The target is a calcineurin-like phosphoesterase domain-containing protein from Caulobacterales: MFKSLFRSKQQSRRPSSTDSRVVYAVGDIHGRLDLLDGLIERMTEDYGAMGRQDPPVLVMLGDYVDRGPQSSAVIDRLIALKGQAAEGRFEFRALMGNHEETLLHFLDDPMAGPSWVEYGGGETMASYGVQRPVGRAEPEAWEQTRQAFRAAFPPAHETFLRQLELMVVYGDYVFVHAGVKPGLPLERQVAADLLWIRNEFLDNPHGLKATVVHGHTPVEEVFVGRQRINVDTGAYATGVLTAIRLDGGEPKIIQFSKARGA

The starting binder is a nanobody: EVQLVESGGGLVQPGGSLRLSCAASGFNLGIFHMSWVRQAPGKGLEWVSYINHFGDYTNYADSVKGRFTISRDNSKNTLYLQMNSLRAEDTASYYCARVDSYNNSYDVWGQGTLVTVSS

Predicted complex (target, then binder):
Amino acid sequence: MFKSLFRSKQQSRRPSSTDSRVVYAVGDIHGRLDLLDGLIERMTEDYGAMGRQDPPVLVMLGDYVDRGPQSSAVIDRLIALKGQAAEGRFEFRALMGNHEETLLHFLDDPMAGPSWVEYGGGETMASYGVQRPVGRAEPEAWEQTRQAFRAAFPPAHETFLRQLELMVVYGDYVFVHAGVKPGLPLERQVAADLLWIRNEFLDNPHGLKATVVHGHTPVEEVFVGRQRINVDTGAYATGVLTAIRLDGGEPKIIQFSKARGA
Amino acid sequence: EVQLVESGGGLVQPGGSLRLSCAASGFNLGIFHMSWVRQAPGKGLEWVSYINHFGDYTNYADSVKGRFTISRDNSKNTLYLQMNSLRAEDTASYYCARVDSYNNSYDVWGQGTLVTVSS
Repeated sequence: MFKSLFRSKQQSRRPSSTDSRVVYAVGDIHGRLDLLDGLIERMTEDYGAMGRQDPPVLVMLGDYVDRGPQSSAVIDRLIALKGQAAEGRFEFRALMGNHEETLLHFLDDPMAGPSWVEYGGGETMASYGVQRPVGRAEPEAWEQTRQAFRAAFPPAHETFLRQLELMVVYGDYVFVHAGVKPGLPLERQVAADLLWIRNEFLDNPHGLKATVVHGHTPVEEVFVGRQRINVDTGAYATGVLTAIRLDGGEPKIIQFSKARGA
Repeated sequence: EVQLVESGGGLVQPGGSLRLSCAASGFNLGIFHMSWVRQAPGKGLEWVSYINHFGDYTNYADSVKGRFTISRDNSKNTLYLQMNSLRAEDTASYYCARVDSYNNSYDVWGQGTLVTVSS
């Protein structure tokens, strides 16, 4: 018999394409709460039609904030989903995106602000009631903005973002925000690549036996390949938010489309 | 090839301090959340402390809060537990564990290091 309760968990894991789970992975949201809510309804209907008794898994692939109008409300919704998952109806996994990493950096360093705003962080600040500096602002203005943002930023939001994961695995699928460094095993990946990699990953075989499910680099149509699945359909710009359902059969694309409010 | 190896345990008087280390090999510690877990003689496992992958969020069991400090040095692939104001009830084997965030479980464990708090 096993030596401890914790050791037995490692030996009971069985190979399967999704560990016998139904897994939904959601692409980059970027402040589009309207799209997130619509997509949740679509996934709920999809799972309901499957007649399964086991809880599904929901994996959020990162980039919840910036660019779009409702970043704060998206974080609220994700926190609510995490709370609902604790009741056992589904399992919830949320990955960090490079935009969440940048936001967290700004909480501690005002000089992260100029680049963050160029990547859409001003919209995130506005969603918390904070005005970004105009033009080429002096360091003092960025420090004042940082202090205002930190004062407005709820502790629950900070805790949620700081607990975001970098990698999640179900069976033959690896879920990451950006991708993996080709030629490295999963155990030797580094945070910078998992959050920021682009063409080195996109253009090269990675060498893993797993399929990598990711977002980060938007595509016009969902890309489904043997090595990787890209679920980022550029929701902020296109109005199309995408999830992929993985259940051991063919991947199923689930989308919700909406023009941003007139 | 994936390993966690604890060190720094030993005999210490009540009120004393110890620093535990956990050396990771075969994987990058910096992409995983980590915990310390302990087991007192004849008792079950007790969660002690948690640290996220960057080290900028920590949490503690009420029994150790204010006395123990978890930290990590990702450049050295090492996790630490600073234990101050030790008490007899802290006597236990201390394990570092890699968080498998699927079921709030741990998928890689160290062998443990014994801490004995005794006069």

The site includes target residues T159 to M167 and E187 to L195, with K82 and F92 to M96 alongside. Numbering runs sequentially along each chain and follows no antibody scheme. All structures and binding effects here are model predictions, and experiments might show something different. Each step is compared with the parent sequence, the best design so far.

## Step 1

How does the binder fare with G26→Y in CDR1 and Y106→W in CDR3?

It ranks about the same, and neither substitution is kept. Position 26 only grazes the target's E187 with either residue, and neither ring at 106 makes lasting contact.

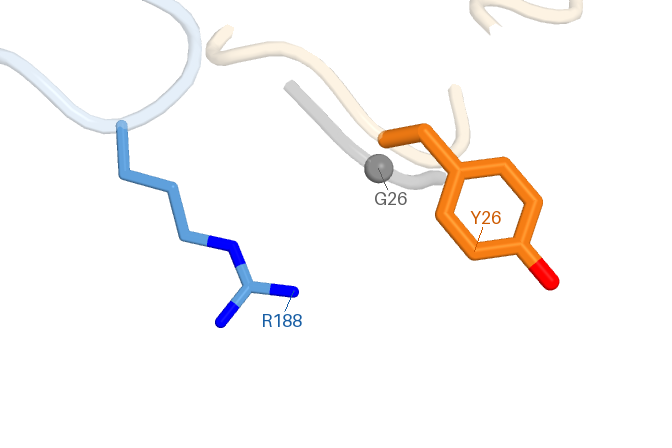
G26→Y near target R188, with the old side chain gray, the new one orange and target residues blue, as in all close-ups. The close-ups each come from a single predicted structure, whose polar contacts are dashed; the discussion ignores those that don't recur across predictions.

## Step 2

What does D56→N do in CDR2?

Predicted binding is essentially unchanged, so D56 stays. Its salt bridge with the target's R162 becomes a hydrogen bond, suggesting that a neutral polar partner serves about as well.

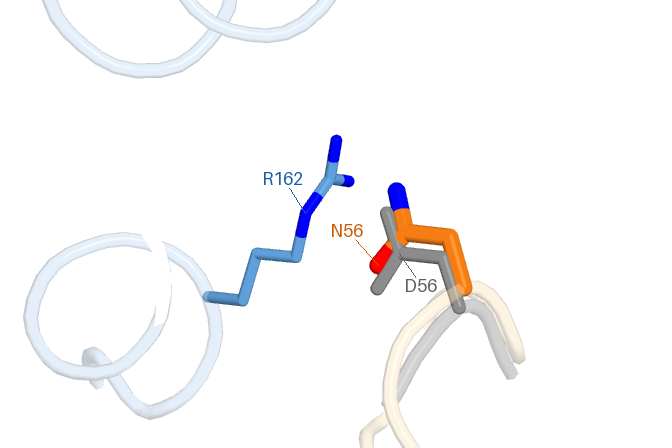
D56→N beside target R162.

## Step 3

What follows from F27→Y and N28→D in CDR1?

The design ranks far worse and is dropped. In the parent, F27 brushes the target's E187, while N28 pairs backbone to backbone with E187 and hydrogen-bonds to the backbone of Q189. The variant cannot be placed reliably. Aspartate lacks asparagine's side-chain donor and may be repelled by E187, though either substitution could be responsible.

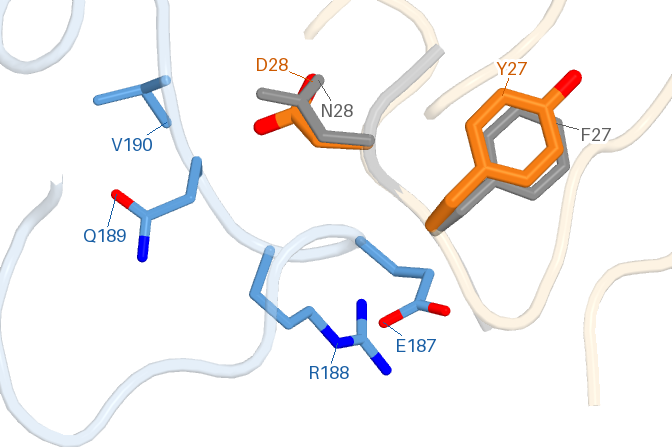
F27→Y and N28→D with target E187, R188, Q189 and V190.

## Step 4

How does Y106→F in CDR3 affect the design?

Predicted binding is stronger, and this becomes the parent sequence. Neither residue holds a steady contact with the target, so the contacts do not explain why losing the hydroxyl helps.

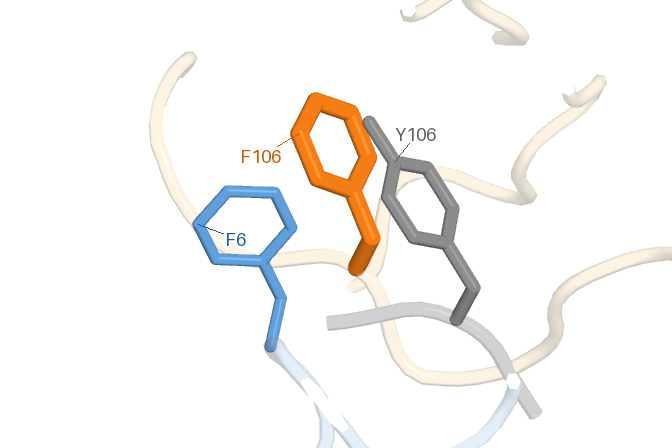
Y106→F with target F6.

## Step 5

What happens when G26→K in CDR1 accompanies D56→W in CDR2?

Predicted binding is much weaker, and both are discarded. No dependable pose emerges. G26 had only skimmed the target's E187, whereas D56 formed a salt bridge with R162. A bulky indole may suit that polar spot poorly, but the lysine cannot be ruled out.

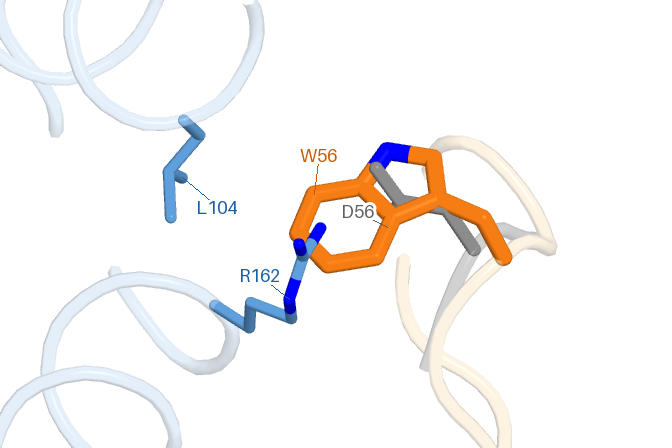
D56→W laid onto the earlier design's pose, with target L104 and R162.

## Step 6

How do S101→D and the reversion F106→Y play out in CDR3?

The pair ranks far worse and is not kept. S101, which began hydrogen-bonded to the target's E165, lies against R93 in this parent, and F106 has no lasting contact. The variant's placement is uncertain. Since the starting design accommodated Y106, suspicion falls on the aspartate, whose charge could repel E165.

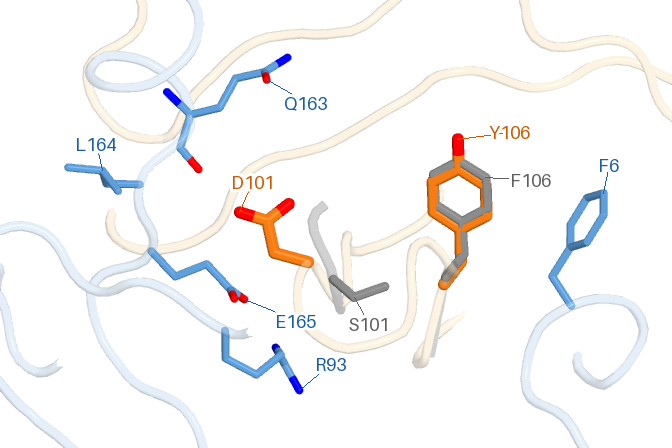
S101→D and F106→Y laid onto the earlier design's pose, with target F6, R93 and E165.

## Step 7

What does G26→Y do on its own?

The ranking holds level, and G26 remains. Like glycine, tyrosine makes only glancing contact with the target's E187, so the ring appears to add nothing useful.

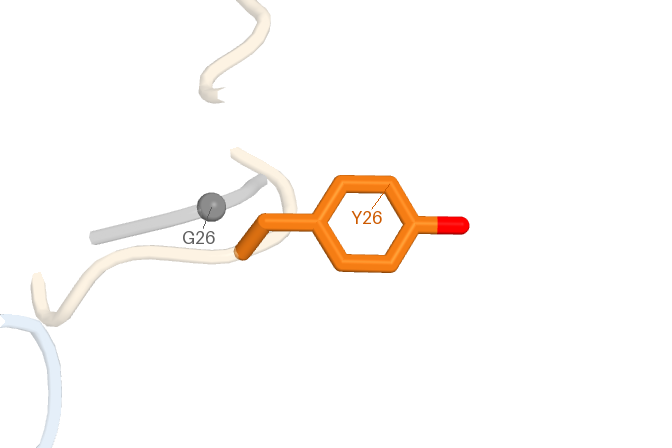
G26→Y, with no target residue close enough to be drawn.

## Step 8

What comes of D100→N and Y102→D in CDR3?

The design ranks better, and both enter the parent sequence. D100 had a salt bridge and a backbone hydrogen bond with the target's R93, which N100 merely brushes. Y102 rested on the target's K82, while D102 finds no steady partner. These losses do not explain the gain, and neither substitution can be credited alone.

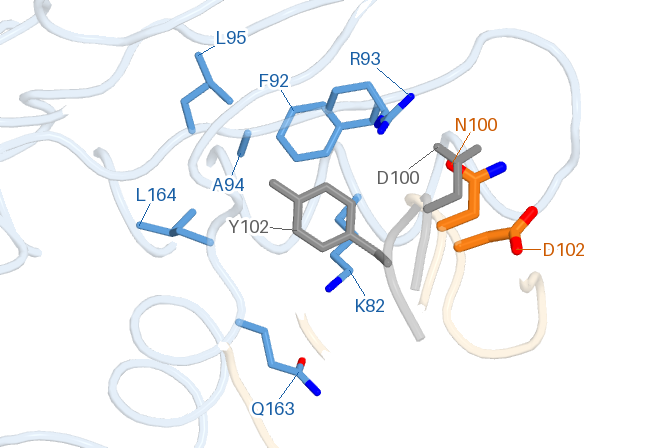
D100→N and Y102→D with target K82, F92 and R93.

## Step 9

How does the binder respond to F27→L in CDR1 and S101→F in CDR3?

Predicted binding is weaker, so the parent stands. L27 sits more fully against the target's E187 than F27 did. F101 trades serine's packing on R93 for a backbone hydrogen bond to it and reaches the target's M167 and V169.

The pose also shifts. The binder's I31 moves from M167 to Q189, and its H33 loses hydrogen bonds to the backbone of Q163 and L164. The new packing may not repay those losses, though the substitutions' effects cannot be separated.

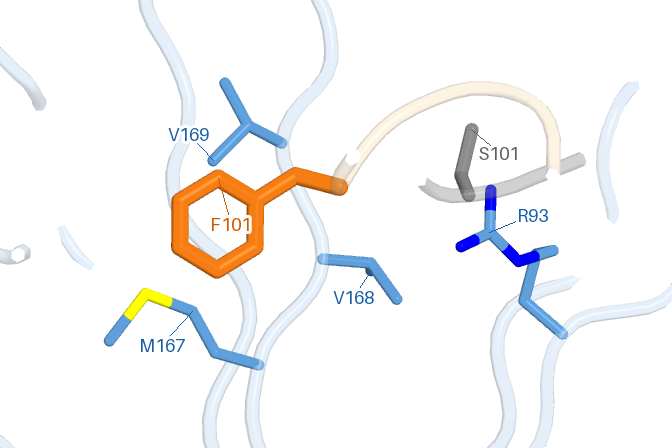
S101→F with target R93, M167 and V169, the old binder laid onto the new pose.

## Step 10

What is the effect of S101→G in CDR3?

Predicted binding is stronger, and G101 is carried forward. The pose shifts, and serine's packing on the target's R93 gives way to a backbone hydrogen bond with E165. Glycine's small size and flexibility plausibly let the loop settle there, which would fit the poorer results of the variants carrying aspartate or phenylalanine.

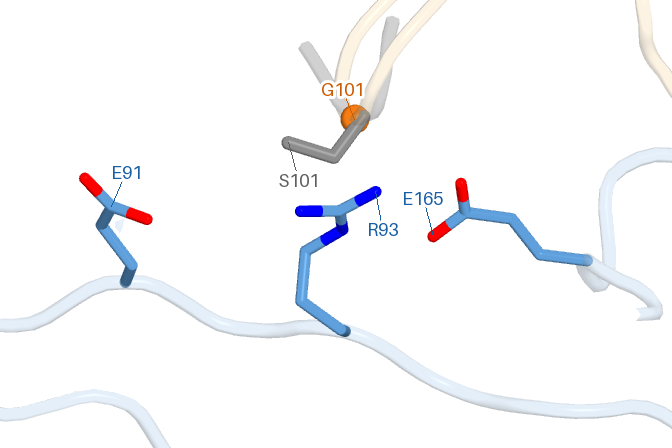
S101→G with target E91, R93 and E165.

## Step 11

Where do Y57→F in CDR2 and D102→Y in CDR3 leave the design?

It ranks about level with the parent, and neither is kept. F57 covers the target's T159, R162 and Q163 as tyrosine did, suggesting that the ring supplies the packing. Unlike D102, Y102 lies against the target's K82 and F92, but this brings no net gain in the shifted pose.

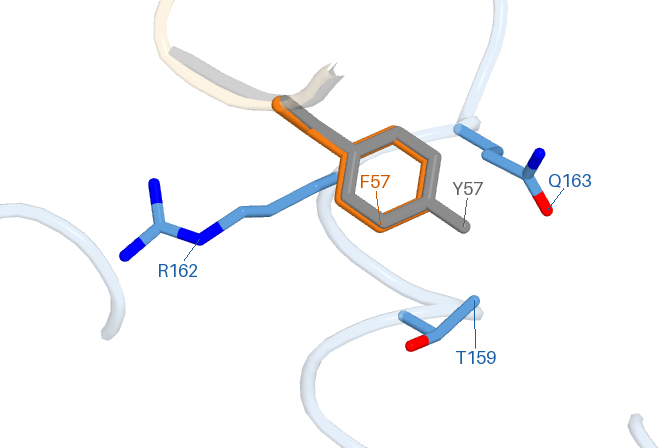
Y57→F with target T159, R162 and Q163.

## Step 12

What if D102→Y is paired with H53→N in CDR2?

This combination ranks better and becomes the parent sequence. Y102 again meets the target's K82 and F92. N53 keeps histidine's packing on L166 but gives up contact with M96 and a hydrogen bond to the backbone of L164. Step 11 hints that the smaller residue at 53 contributes, but it is never tested alone, and its contacts offer no clear reason.

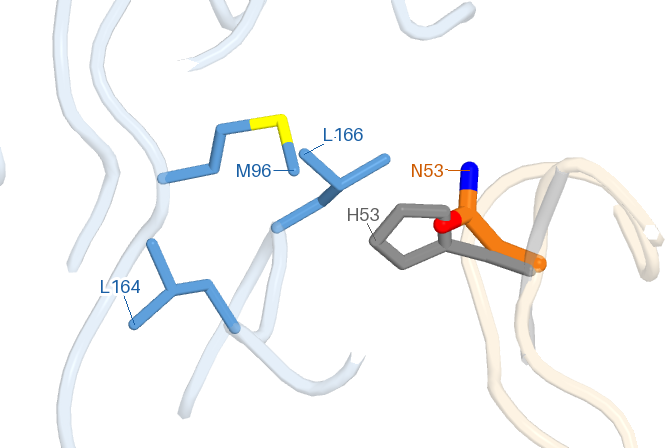
H53→N with target M96, L164 and L166.

## Step 13

What do N52→W in CDR2 and N103→M in CDR3 bring?

Predicted binding is far weaker, and both are dropped. N52 had hydrogen-bonded to the backbone of the target's R162, while N103 just reached A86. The variant has no trustworthy pose. Tryptophan may be too large to sit so near the target backbone, although methionine could share the blame.

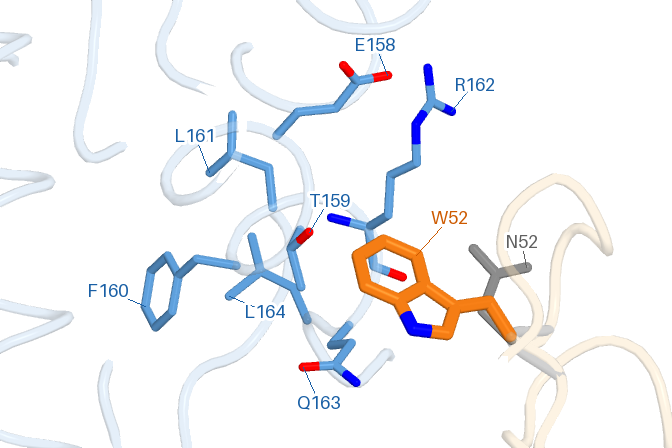
N52→W laid onto the earlier design's pose, with target residues E158 to L164.

## Step 14

How does D56→N behave in the current parent?

Predicted binding again holds steady, and D56 is retained. As in step 2, a hydrogen bond replaces the salt bridge to the target's R162, so the negative charge seems dispensable.

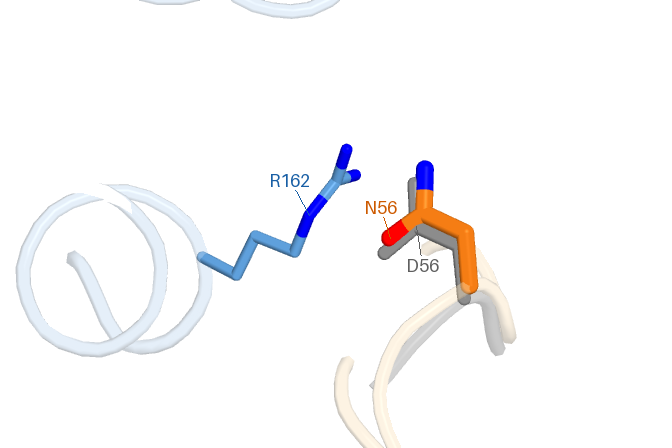
D56→N next to target R162.

## Step 15

What results from Y50→F in CDR2?

The rank is much the same, so Y50 stays. Either ring rests on the target's Q163, and the hydroxyl appears unnecessary. The binder's Y57 gains a hydrogen bond to Q163 without an overall benefit.

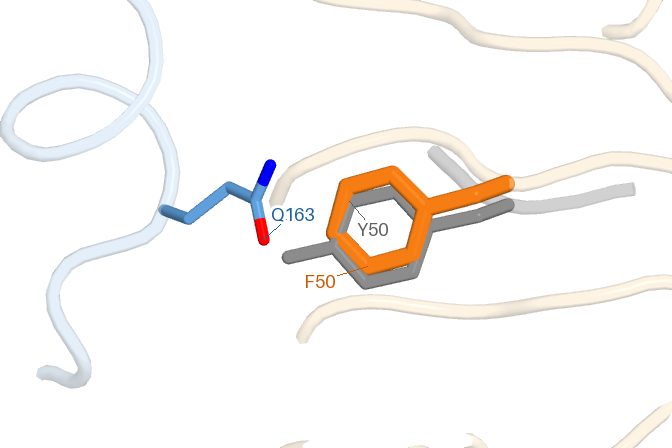
Y50→F with target Q163.

## Step 16

How does F27→S in CDR1 turn out?

It ranks about the same and is not adopted. Where phenylalanine skimmed the target's E187, serine packs against it and forms a hydrogen bond. As the pose shifts, the binder's V2 also meets E187, its R98 forms a salt bridge there, and I31 exchanges M167 for Q189. The gains and losses may cancel. Position 27 seems not to need a ring, which adds to the suspicion of N28→D in step 3.

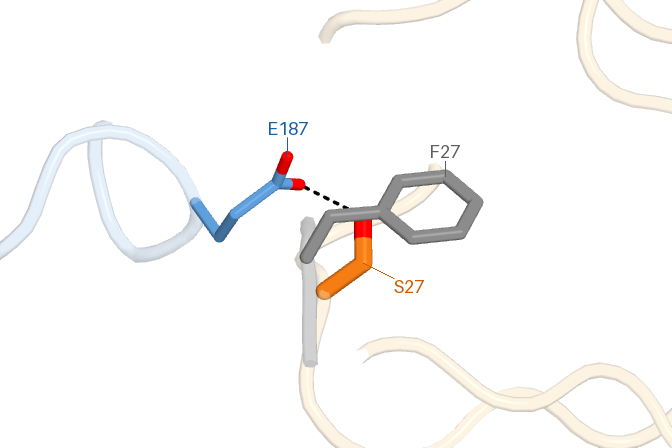
F27→S with target E187.

## Step 17

What happens with H33→I in CDR1 and Y102→L in CDR3?

The variant ranks far worse, leaving the parent in place. I33 still touches the target's Q163, but its hydrocarbon side chain cannot make histidine's hydrogen bonds to the backbone of Q163 and L164. L102 preserves tyrosine's packing on K82 and F92. The binder's I31 loses A191, and Y57 loses Q163 while gaining a hydrogen bond to T159. Losing H33 is the likelier cause, as in step 9 its bonds also vanished in a poorer design, but it is not isolated.

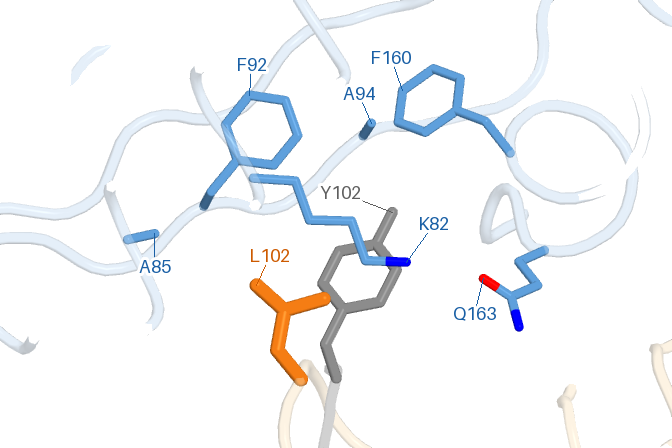
Y102→L with target K82, F92 and F160.

## What this target wants

The best design comes from step 12 and carries H53→N, D100→N, S101→G and Y106→F, with Y102 restored. It ranks far better than the start and has a confidently predicted interface.

Its sequence is: EVQLVESGGGLVQPGGSLRLSCAASGFNLGIFHMSWVRQAPGKGLEWVSYINNFGDYTNYADSVKGRFTISRDNSKNTLYLQMNSLRAEDTASYYCARVNGYNNSFDVWGQGTLVTVSS

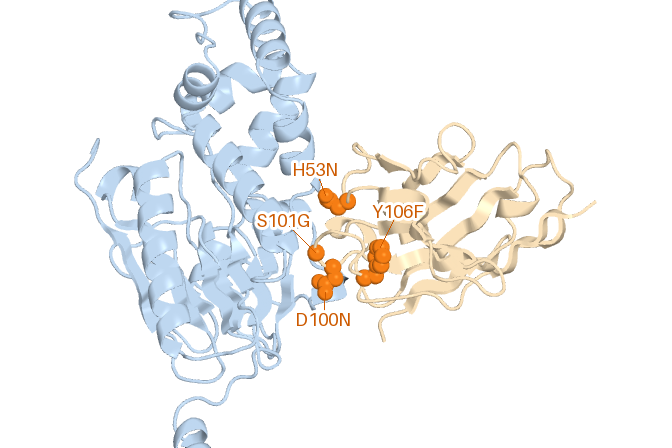
The final complex, with the target pale blue, the binder pale orange and side chains that differ from the start as orange spheres.

The predictions favor polar residues that reach the target's backbone: N28 at E187 and Q189, H33 at Q163 and L164, and N52 at R162. Beside them, the binder's hydrophobic I31 covers L166, M167, V190, A191 and L194, F54 covers M96 and A191, and the compact N53 rests on L166. These CDR contacts are joined by aromatic rings at binder positions 50 and 57 against Q163, with hydroxyls apparently optional. At 56, either aspartate or asparagine suits R162.

In CDR3, the predictions favor glycine at 101, bonded through its backbone to the target's E165, and phenylalanine at 106, for reasons the contacts leave open. N100 hydrogen-bonds to the target's R93 and Y102 lies on K82 and F92, though neither has a separately established benefit.

The predictions caution against acidic residues at binder positions 28 and 101, bulky rings at 52, 56 and 101, and a nonpolar residue at 33, with each warning inferred from paired substitutions. Extra contacts around the target's E187 bring no predicted gain.